Client: The target is a Streptococcus sensor histidine kinase: MSVSLTYLSDILLTVDSSLDLDSLSPVTQSTLSMVLRELANNVIKHSKADSCQIRLSRNRGIILEFEDDGCGFKEVTGQELQSIRERLSLVDGDLEILSQSHPTIIRVHLKEGGKA

My starting antibody Fv, with heavy (HC) and light (LC) chains each numbered sequentially, is: VH: EVQLQESGPSLVKPSQTLSLTCSVTGDPSTSGLLSWIRKFPGNKLEYMGYIMVSGKTFYHPSLKSRISITRDTSKNQYYLQLNSVTTEDTATYYCARIPYDYWGQGTSVTVSS VL: DIVLTQSPATLSVTPGDSVSLSCRASQSVGNDLHWYQQKSHESPRLLIKYASTLMSGIPSRFSGSGSGTDFTLSINSVETEDFGMYFCQQTDDRLSTFGGGTKLEIK

The two are predicted to dock like this:
Amino acid sequence: MSVSLTYLSDILLTVDSSLDLDSLSPVTQSTLSMVLRELANNVIKHSKADSCQIRLSRNRGIILEFEDDGCGFKEVTGQELQSIRERLSLVDGDLEILSQSHPTIIRVHLKEGGKA
Amino acid sequence: EVQLQESGPSLVKPSQTLSLTCSVTGDPSTSGLLSWIRKFPGNKLEYMGYIMVSGKTFYHPSLKSRISITRDTSKNQYYLQLNSVTTEDTATYYCARIPYDYWGQGTSVTVSS
Amino acid sequence: DIVLTQSPATLSVTPGDSVSLSCRASQSVGNDLHWYQQKSHESPRLLIKYASTLMSGIPSRFSGSGSGTDFTLSINSVETEDFGMYFCQQTDDRLSTFGGGTKLEIK
């Protein structure tokens, strides 16, 4: 397990991963990178959060959970998440909003092709 | 299977510090806000504050000068400190993991002069 | 602070009655309104999240409705295990608040 800290603008980002990220396929890495970029942009644009956390793990595929303590998605329609959902459809993944605000929790699931 | 359990003194004198511990067992999930919520006599609930897994905290503005929420991740324990208590701090104190429906059983604290 | 006003404060009913409990917010909270049950000597239990989403394991006789400032918890045909306190909670603001509660008691 690894944990890393950084800042997105003035927001503390914590990354906690139980995965060896370098072992993931290029498609999986590209998809995760795009999802993370879009989620981080939403936090910067909409959130009143002081921090956010990203958790990566394996459970019947790849699980990405994004959590912040703000109100990131309660004013969001499907439009701001649409690019994420469209990218996920290409890899048989999905996005679920587990909590809308205080906290915001988003879960993304990616299936690992051919190895499941 | 996730279980939360509050512990600490049941009686505290005015002006002292109330210190409570929330012990978490079962699912090692780190998701959500570990929160302290209290119920006053008369059944009024107050959300006191929370700590995220990152260590960031938020406190009820009326308590901000006297409250501290901390954690020890190696013990999977969370702590509430409330300084300078008065009889108005008499309540049942709960820890809970929001937005999940995991609550401790609650611990009754009396502040008596 | 967003104030949640619950009414009535006490509701006395006979098992089998259908009831509605009210929660009114001092400002719009969208659908970020949740309902808890708390029986004597127990911790709160989440019944309904986001105004109308029934939690797993909660009997279907419970339902929620409303948005904005006016919310209702309905219990169709109250059973003896339903007596106790009911609280609404808003999470629209980082400072979450609870209503004053409605006591559902046997007549």

Consultant: The structures and binding effects are all predicted rather than measured, and may be mistaken.

Client: Would HC I to E at position 98, with LC Y to Q at position 50, help or hurt the interaction?

Consultant: Hurt, badly, by prediction. Originally LC Y50 rests against target Q100 and hydrogen-bonds to its backbone, while HC I98 grazes target H102 and P103. The variant cannot be placed reliably, so its contacts are unknown.

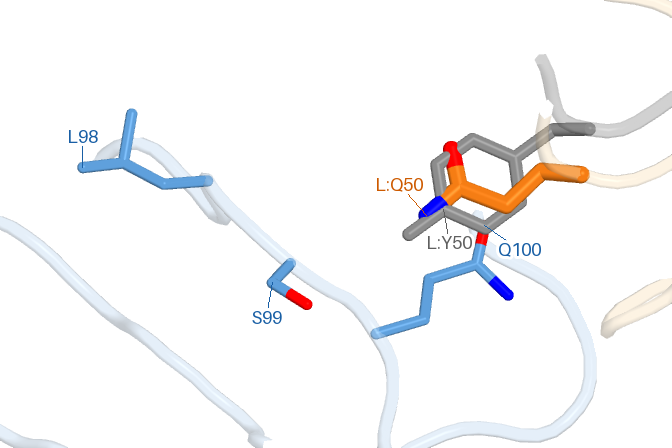
LC Y to Q at position 50, with the old side chain gray, the new one orange, and target L98, S99 and Q100 blue. Throughout, dashed lines are the polar contacts of just the one model drawn; the description keeps to bonds found in a majority of the models.

Client: Take HC S to R at position 31 and P to G at 99, with LC D to E at 32 and Y to N at 50. Is it true that binding would be unaffected?

Consultant: No, predicted binding drops, and the pose shifts. HC 31 loses hydrogen bonds to target R55 and E67, HC 99 leaves target S99, P103 and I105, and LC 50 releases target Q100. LC E32 adds a bond to target S101, apparently too little compensation.

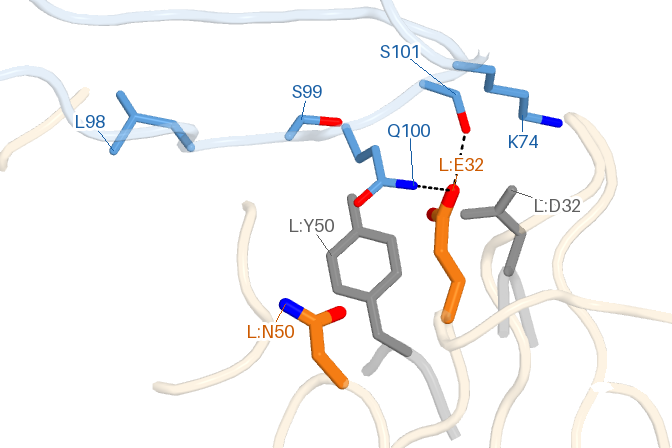
LC D to E at position 32 and Y to N at 50, near target Q100 and S101.

Client: Is binding better after HC M to F at position 52 and LC D to L at position 92, or not?

Consultant: Better, yes, as modelled, and this becomes the current lead. HC M52 lies against target D68 and D69, whereas the phenylalanine covers target S51, C52, E67 and D68. LC 92 gives up its salt bridge to target K74 and backbone bond to H102. A flat ring may suit those strands, though neither substitution is tested alone.

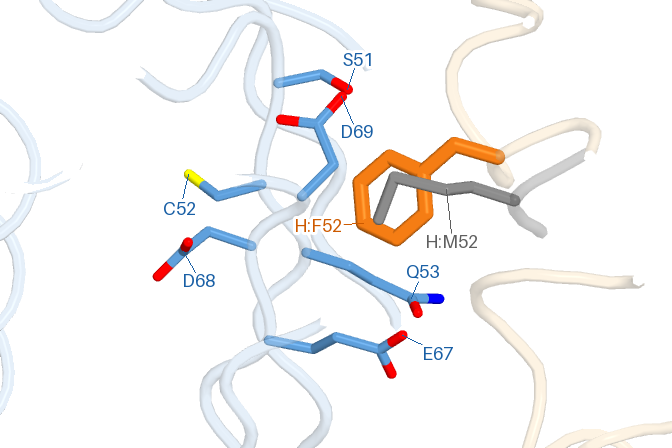
HC M to F at position 52, beside target S51, C52, E67 and D68.

Client: Is HC S to P at position 54, with LC D to L at position 93, an upgrade over the current lead?

Consultant: No, it's predicted to be a sideways move, so the lead stays. Proline keeps contact with target L12 but has no hydroxyl to bond to target S51. Either residue at LC 93 only brushes target H102.

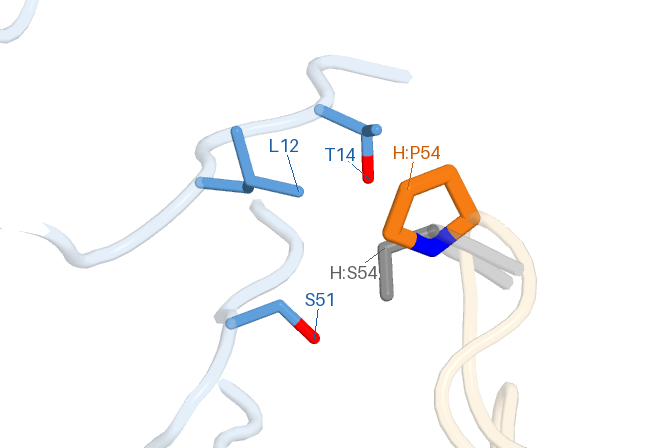
HC S to P at position 54, near target L12, T14 and S51.

Client: Would HC V to I at position 53 and LC L to Y at position 92 help or hurt?

Consultant: They're expected to hurt greatly. In the lead, HC V53 sits against target T14 and Q53, and LC L92 skims target S101 and H102. Both replacements are bulkier, so crowding is possible, but there is no dependable bound structure to show it.

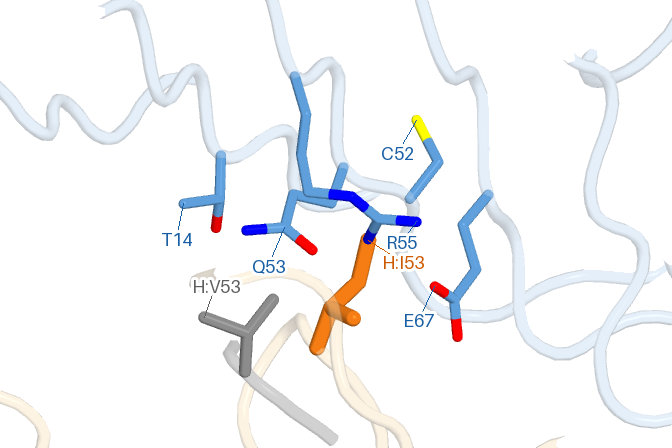
HC V to I at position 53, overlaid on the earlier pose near target T14 and Q53.

Client: Is it true that LC N to D at position 31 and Y to F at position 50 would leave binding unaffected?

Consultant: No, computed binding falls sharply. LC 31 still bonds to target Q100 but no longer touches target E75, which might repel the new acid. LC F50 lies along target L98, S99 and Q100, but lacks tyrosine's hydroxyl and loses the bond to that glutamine's backbone.

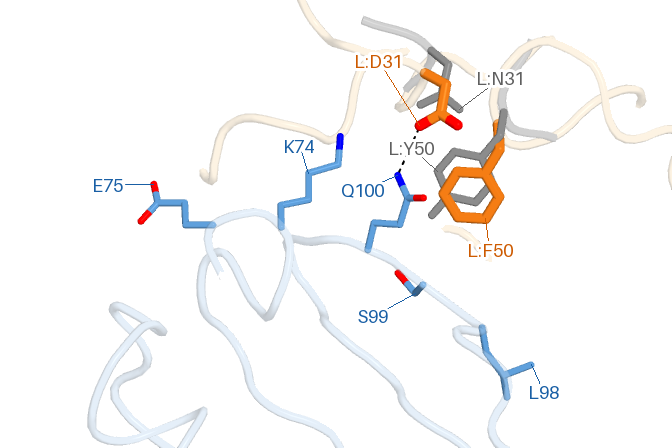
LC Y to F at position 50 and N to D at 31, near target E75 and Q100.

Client: Is binding better after HC F to W at position 52 and LC R to Y at position 94?

Consultant: No, it's predicted to be far worse. HC W52 gains a hydrogen bond to target E67 but leaves target C52. LC 94 stays against target H102 while losing its bond to the target D69 backbone. Arginine's positive charge may suit this acidic loop better.

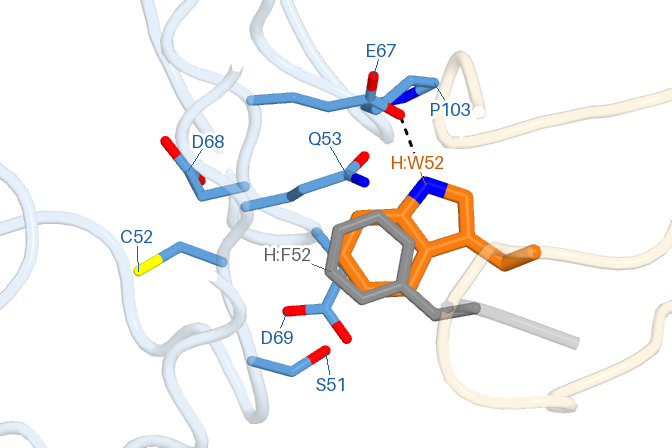
HC F to W at position 52, beside target S51, E67, D68 and D69.

Client: Consider HC L to I at position 33, F to L at 52 and Y to S at 100, with LC Y to G at 50. An upgrade?

Consultant: No, a large predicted downgrade, with no trustworthy placement. Aromatic rings vanish from beside target E67, I105 and Q100, plausibly stripping away too much packing surface. HC L33, which meets target E67 and P103, also changes shape.

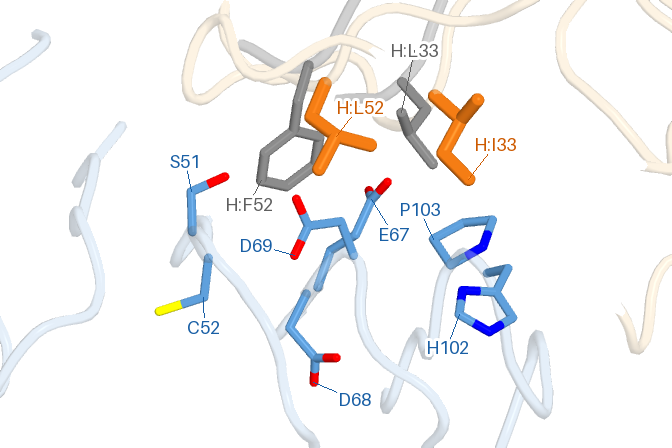
HC F to L at position 52 and L to I at 33, overlaid on the earlier pose near target E67 and P103.

Client: Would HC P to L at position 28, G to S at 32 and F to P at 52, with LC Y to K at 50, help or hurt?

Consultant: Hurt severely, the prediction says. In the lead, HC P28 touches target M1, and HC G32 grazes target Q53, R55 and E67. Losing the aromatics at HC 52 and LC 50 is a plausible cause, but the new complex is too uncertain to interpret.

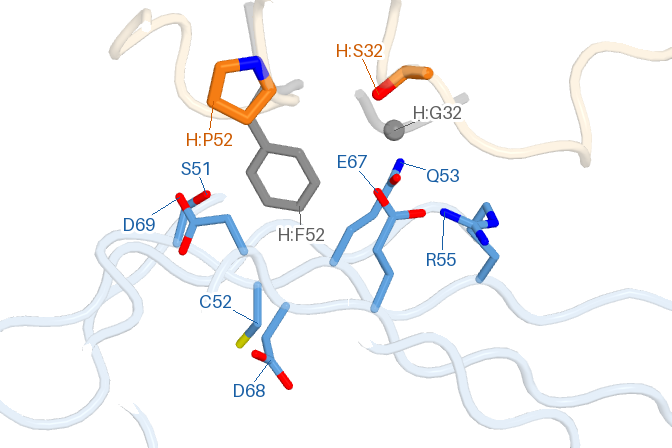
HC F to P at position 52 and G to S at 32, near target S51, R55 and E67.

Client: Would binding be unaffected by HC P to Y at position 99 and LC D to E at position 32?

Consultant: No, it's expected to drop. Tyrosine meets the same target residues as proline, S99, P103 and I105, while LC 32 switches its bond from target S101 to Q100. HC 52 to 54 lose packing against target C52, T14 and L12, which may explain the decline.

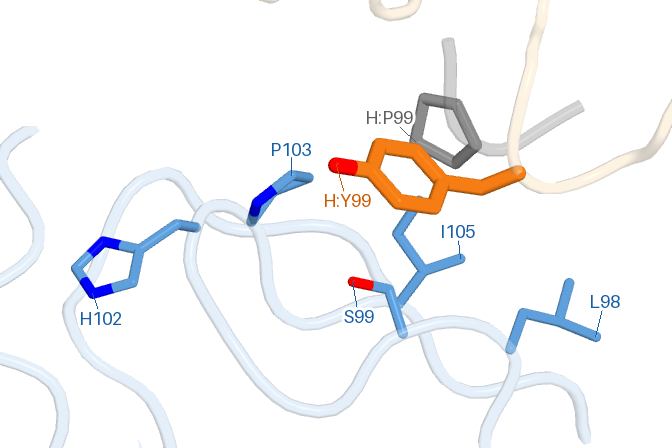
HC P to Y at position 99, beside target S99, P103 and I105.

Client: Is binding better after HC V to Y at position 53 and LC T to L at position 91, or not?

Consultant: It's modelled as much worse. HC Y53 gains bonds to the backbone of target C52 and Q53 but leaves T14. LC 91 loses its backbone bond to target S101, and HC Y100 its bond to target R55. The added bulk may disturb the wider fit.

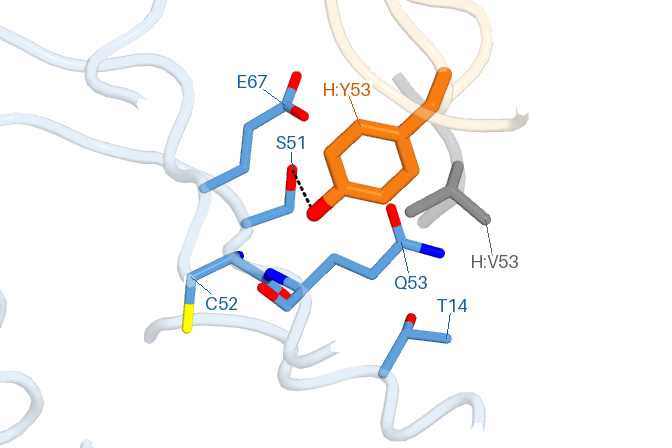
HC V to Y at position 53, near target T14, C52 and Q53.

Client: Is HC S to T at position 54, with HC T to V at position 57, an upgrade?

Consultant: Yes, a predicted upgrade, and both enter the current lead. HC T54 keeps serine's bond to target S51 and trades contact with target L12 for T14, S51 and C52. Its extra methyl probably adds packing. HC 57 has no stable contact either way, though an indirect effect remains possible.

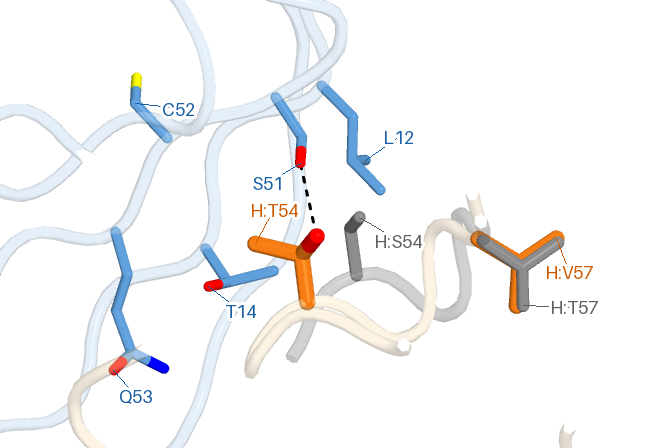
HC S to T at position 54 and T to V at 57, with target T14, S51 and C52.

Client: Take HC V to T at position 57, I to H at 98 and Y to W at 100, with LC D to H at 32. Is binding unaffected?

Consultant: No, predicted binding rises, making this the current lead. HC 98 goes from grazing target H102 to resting against it, and HC W100 keeps tyrosine's contact with target I105. LC H32 retains the bond to target S101 and swaps Q100 for the F73 backbone. The restored HC T57 just brushes target D50. Histidine's polar ring may suit these loops, but the gain belongs to the whole set.

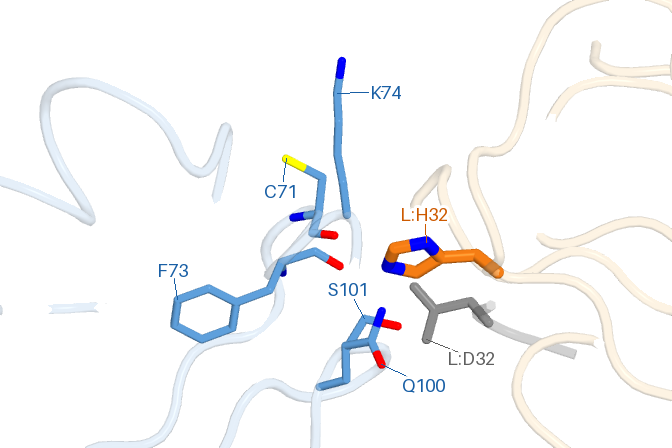
LC D to H at position 32, near target F73, Q100 and S101.

Client: Would HC G to D at position 32 and LC Y to D at position 50 help or hurt?

Consultant: Hurt a great deal, as computed. HC G32 bonds through its backbone to target E67. Aspartate forms a salt bridge with target R55 instead, but sits close to E67, where like charges probably repel. LC D50 still touches target Q100 but loses tyrosine's bonds to target S101.

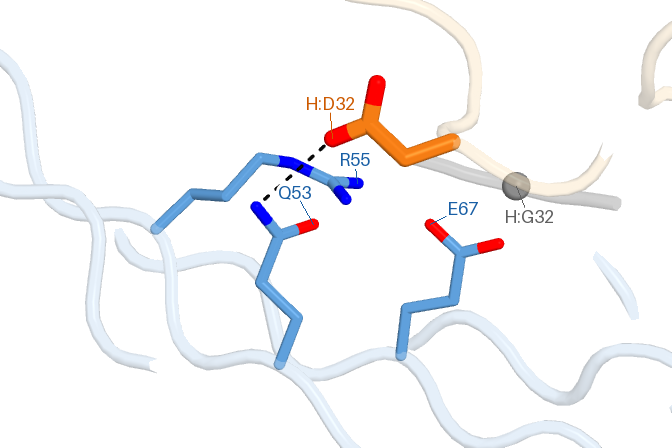
HC G to D at position 32, with the old binder overlaid on the new pose, near target R55 and E67.

Client: Is binding better after HC Y to L at position 50 and W to D at position 100?

Consultant: No, the prediction is far worse. HC Y50 both packs against and hydrogen-bonds to target D69, and HC W100 covers target I105. Neither replacement holds a stable contact. Leucine has no hydroxyl, and aspartate is presumably a poor partner for a hydrophobic side chain.

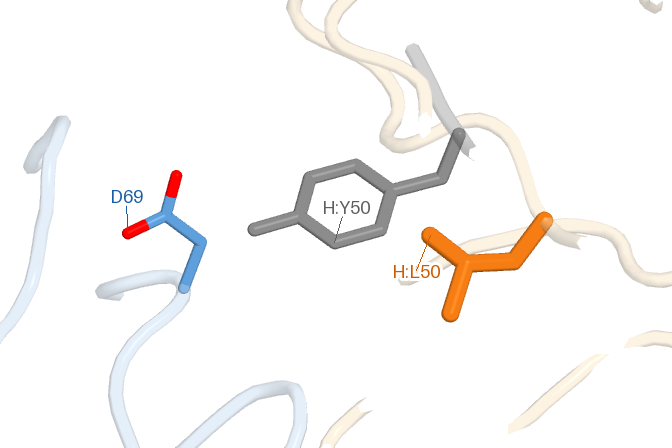
HC Y to L at position 50, beside target D69.

Client: Which design comes out best overall?

Consultant: The current lead, predicted to bind far better than the start, with a confidently modelled interface. It carries HC F52, T54, H98 and W100, plus LC H32 and L92: VH: EVQLQESGPSLVKPSQTLSLTCSVTGDPSTSGLLSWIRKFPGNKLEYMGYIFVTGKTFYHPSLKSRISITRDTSKNQYYLQLNSVTTEDTATYYCARHPWDYWGQGTSVTVSS VL: DIVLTQSPATLSVTPGDSVSLSCRASQSVGNHLHWYQQKSHESPRLLIKYASTLMSGIPSRFSGSGSGTDFTLSINSVETEDFGMYFCQQTLDRLSTFGGGTKLEIK

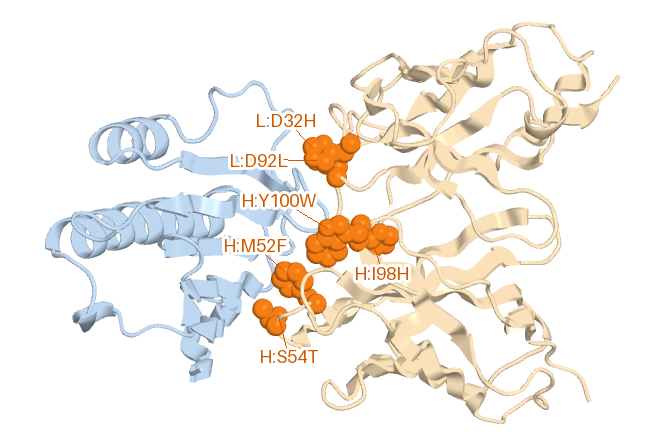
The final complex, with the target pale blue, the binder pale orange, and side chains that differ from the start as orange spheres.

Client: What does this target want from a binder?

Consultant: The predictions favor aromatic packing supported by hydrogen bonds. On the target's strands, that means phenylalanine at HC 52 over S51, E67 and D68, compact valine at HC 53, threonine at HC 54 bonding to S51, and HC P99 with an aromatic at HC 100 over I105. On its loops, they favor tyrosine at HC 50 for D69, tyrosine at LC 50 for Q100 and S101, histidines at HC 98 and LC 32 for H102 and S101, and positive HC K56 and LC R94 near D50.

They argue against replacing LC Y50, enlarging HC F52 or V53, and placing acids beside target E67, E75 or I105. Since every variant combines substitutions, each of these preferences is an inference.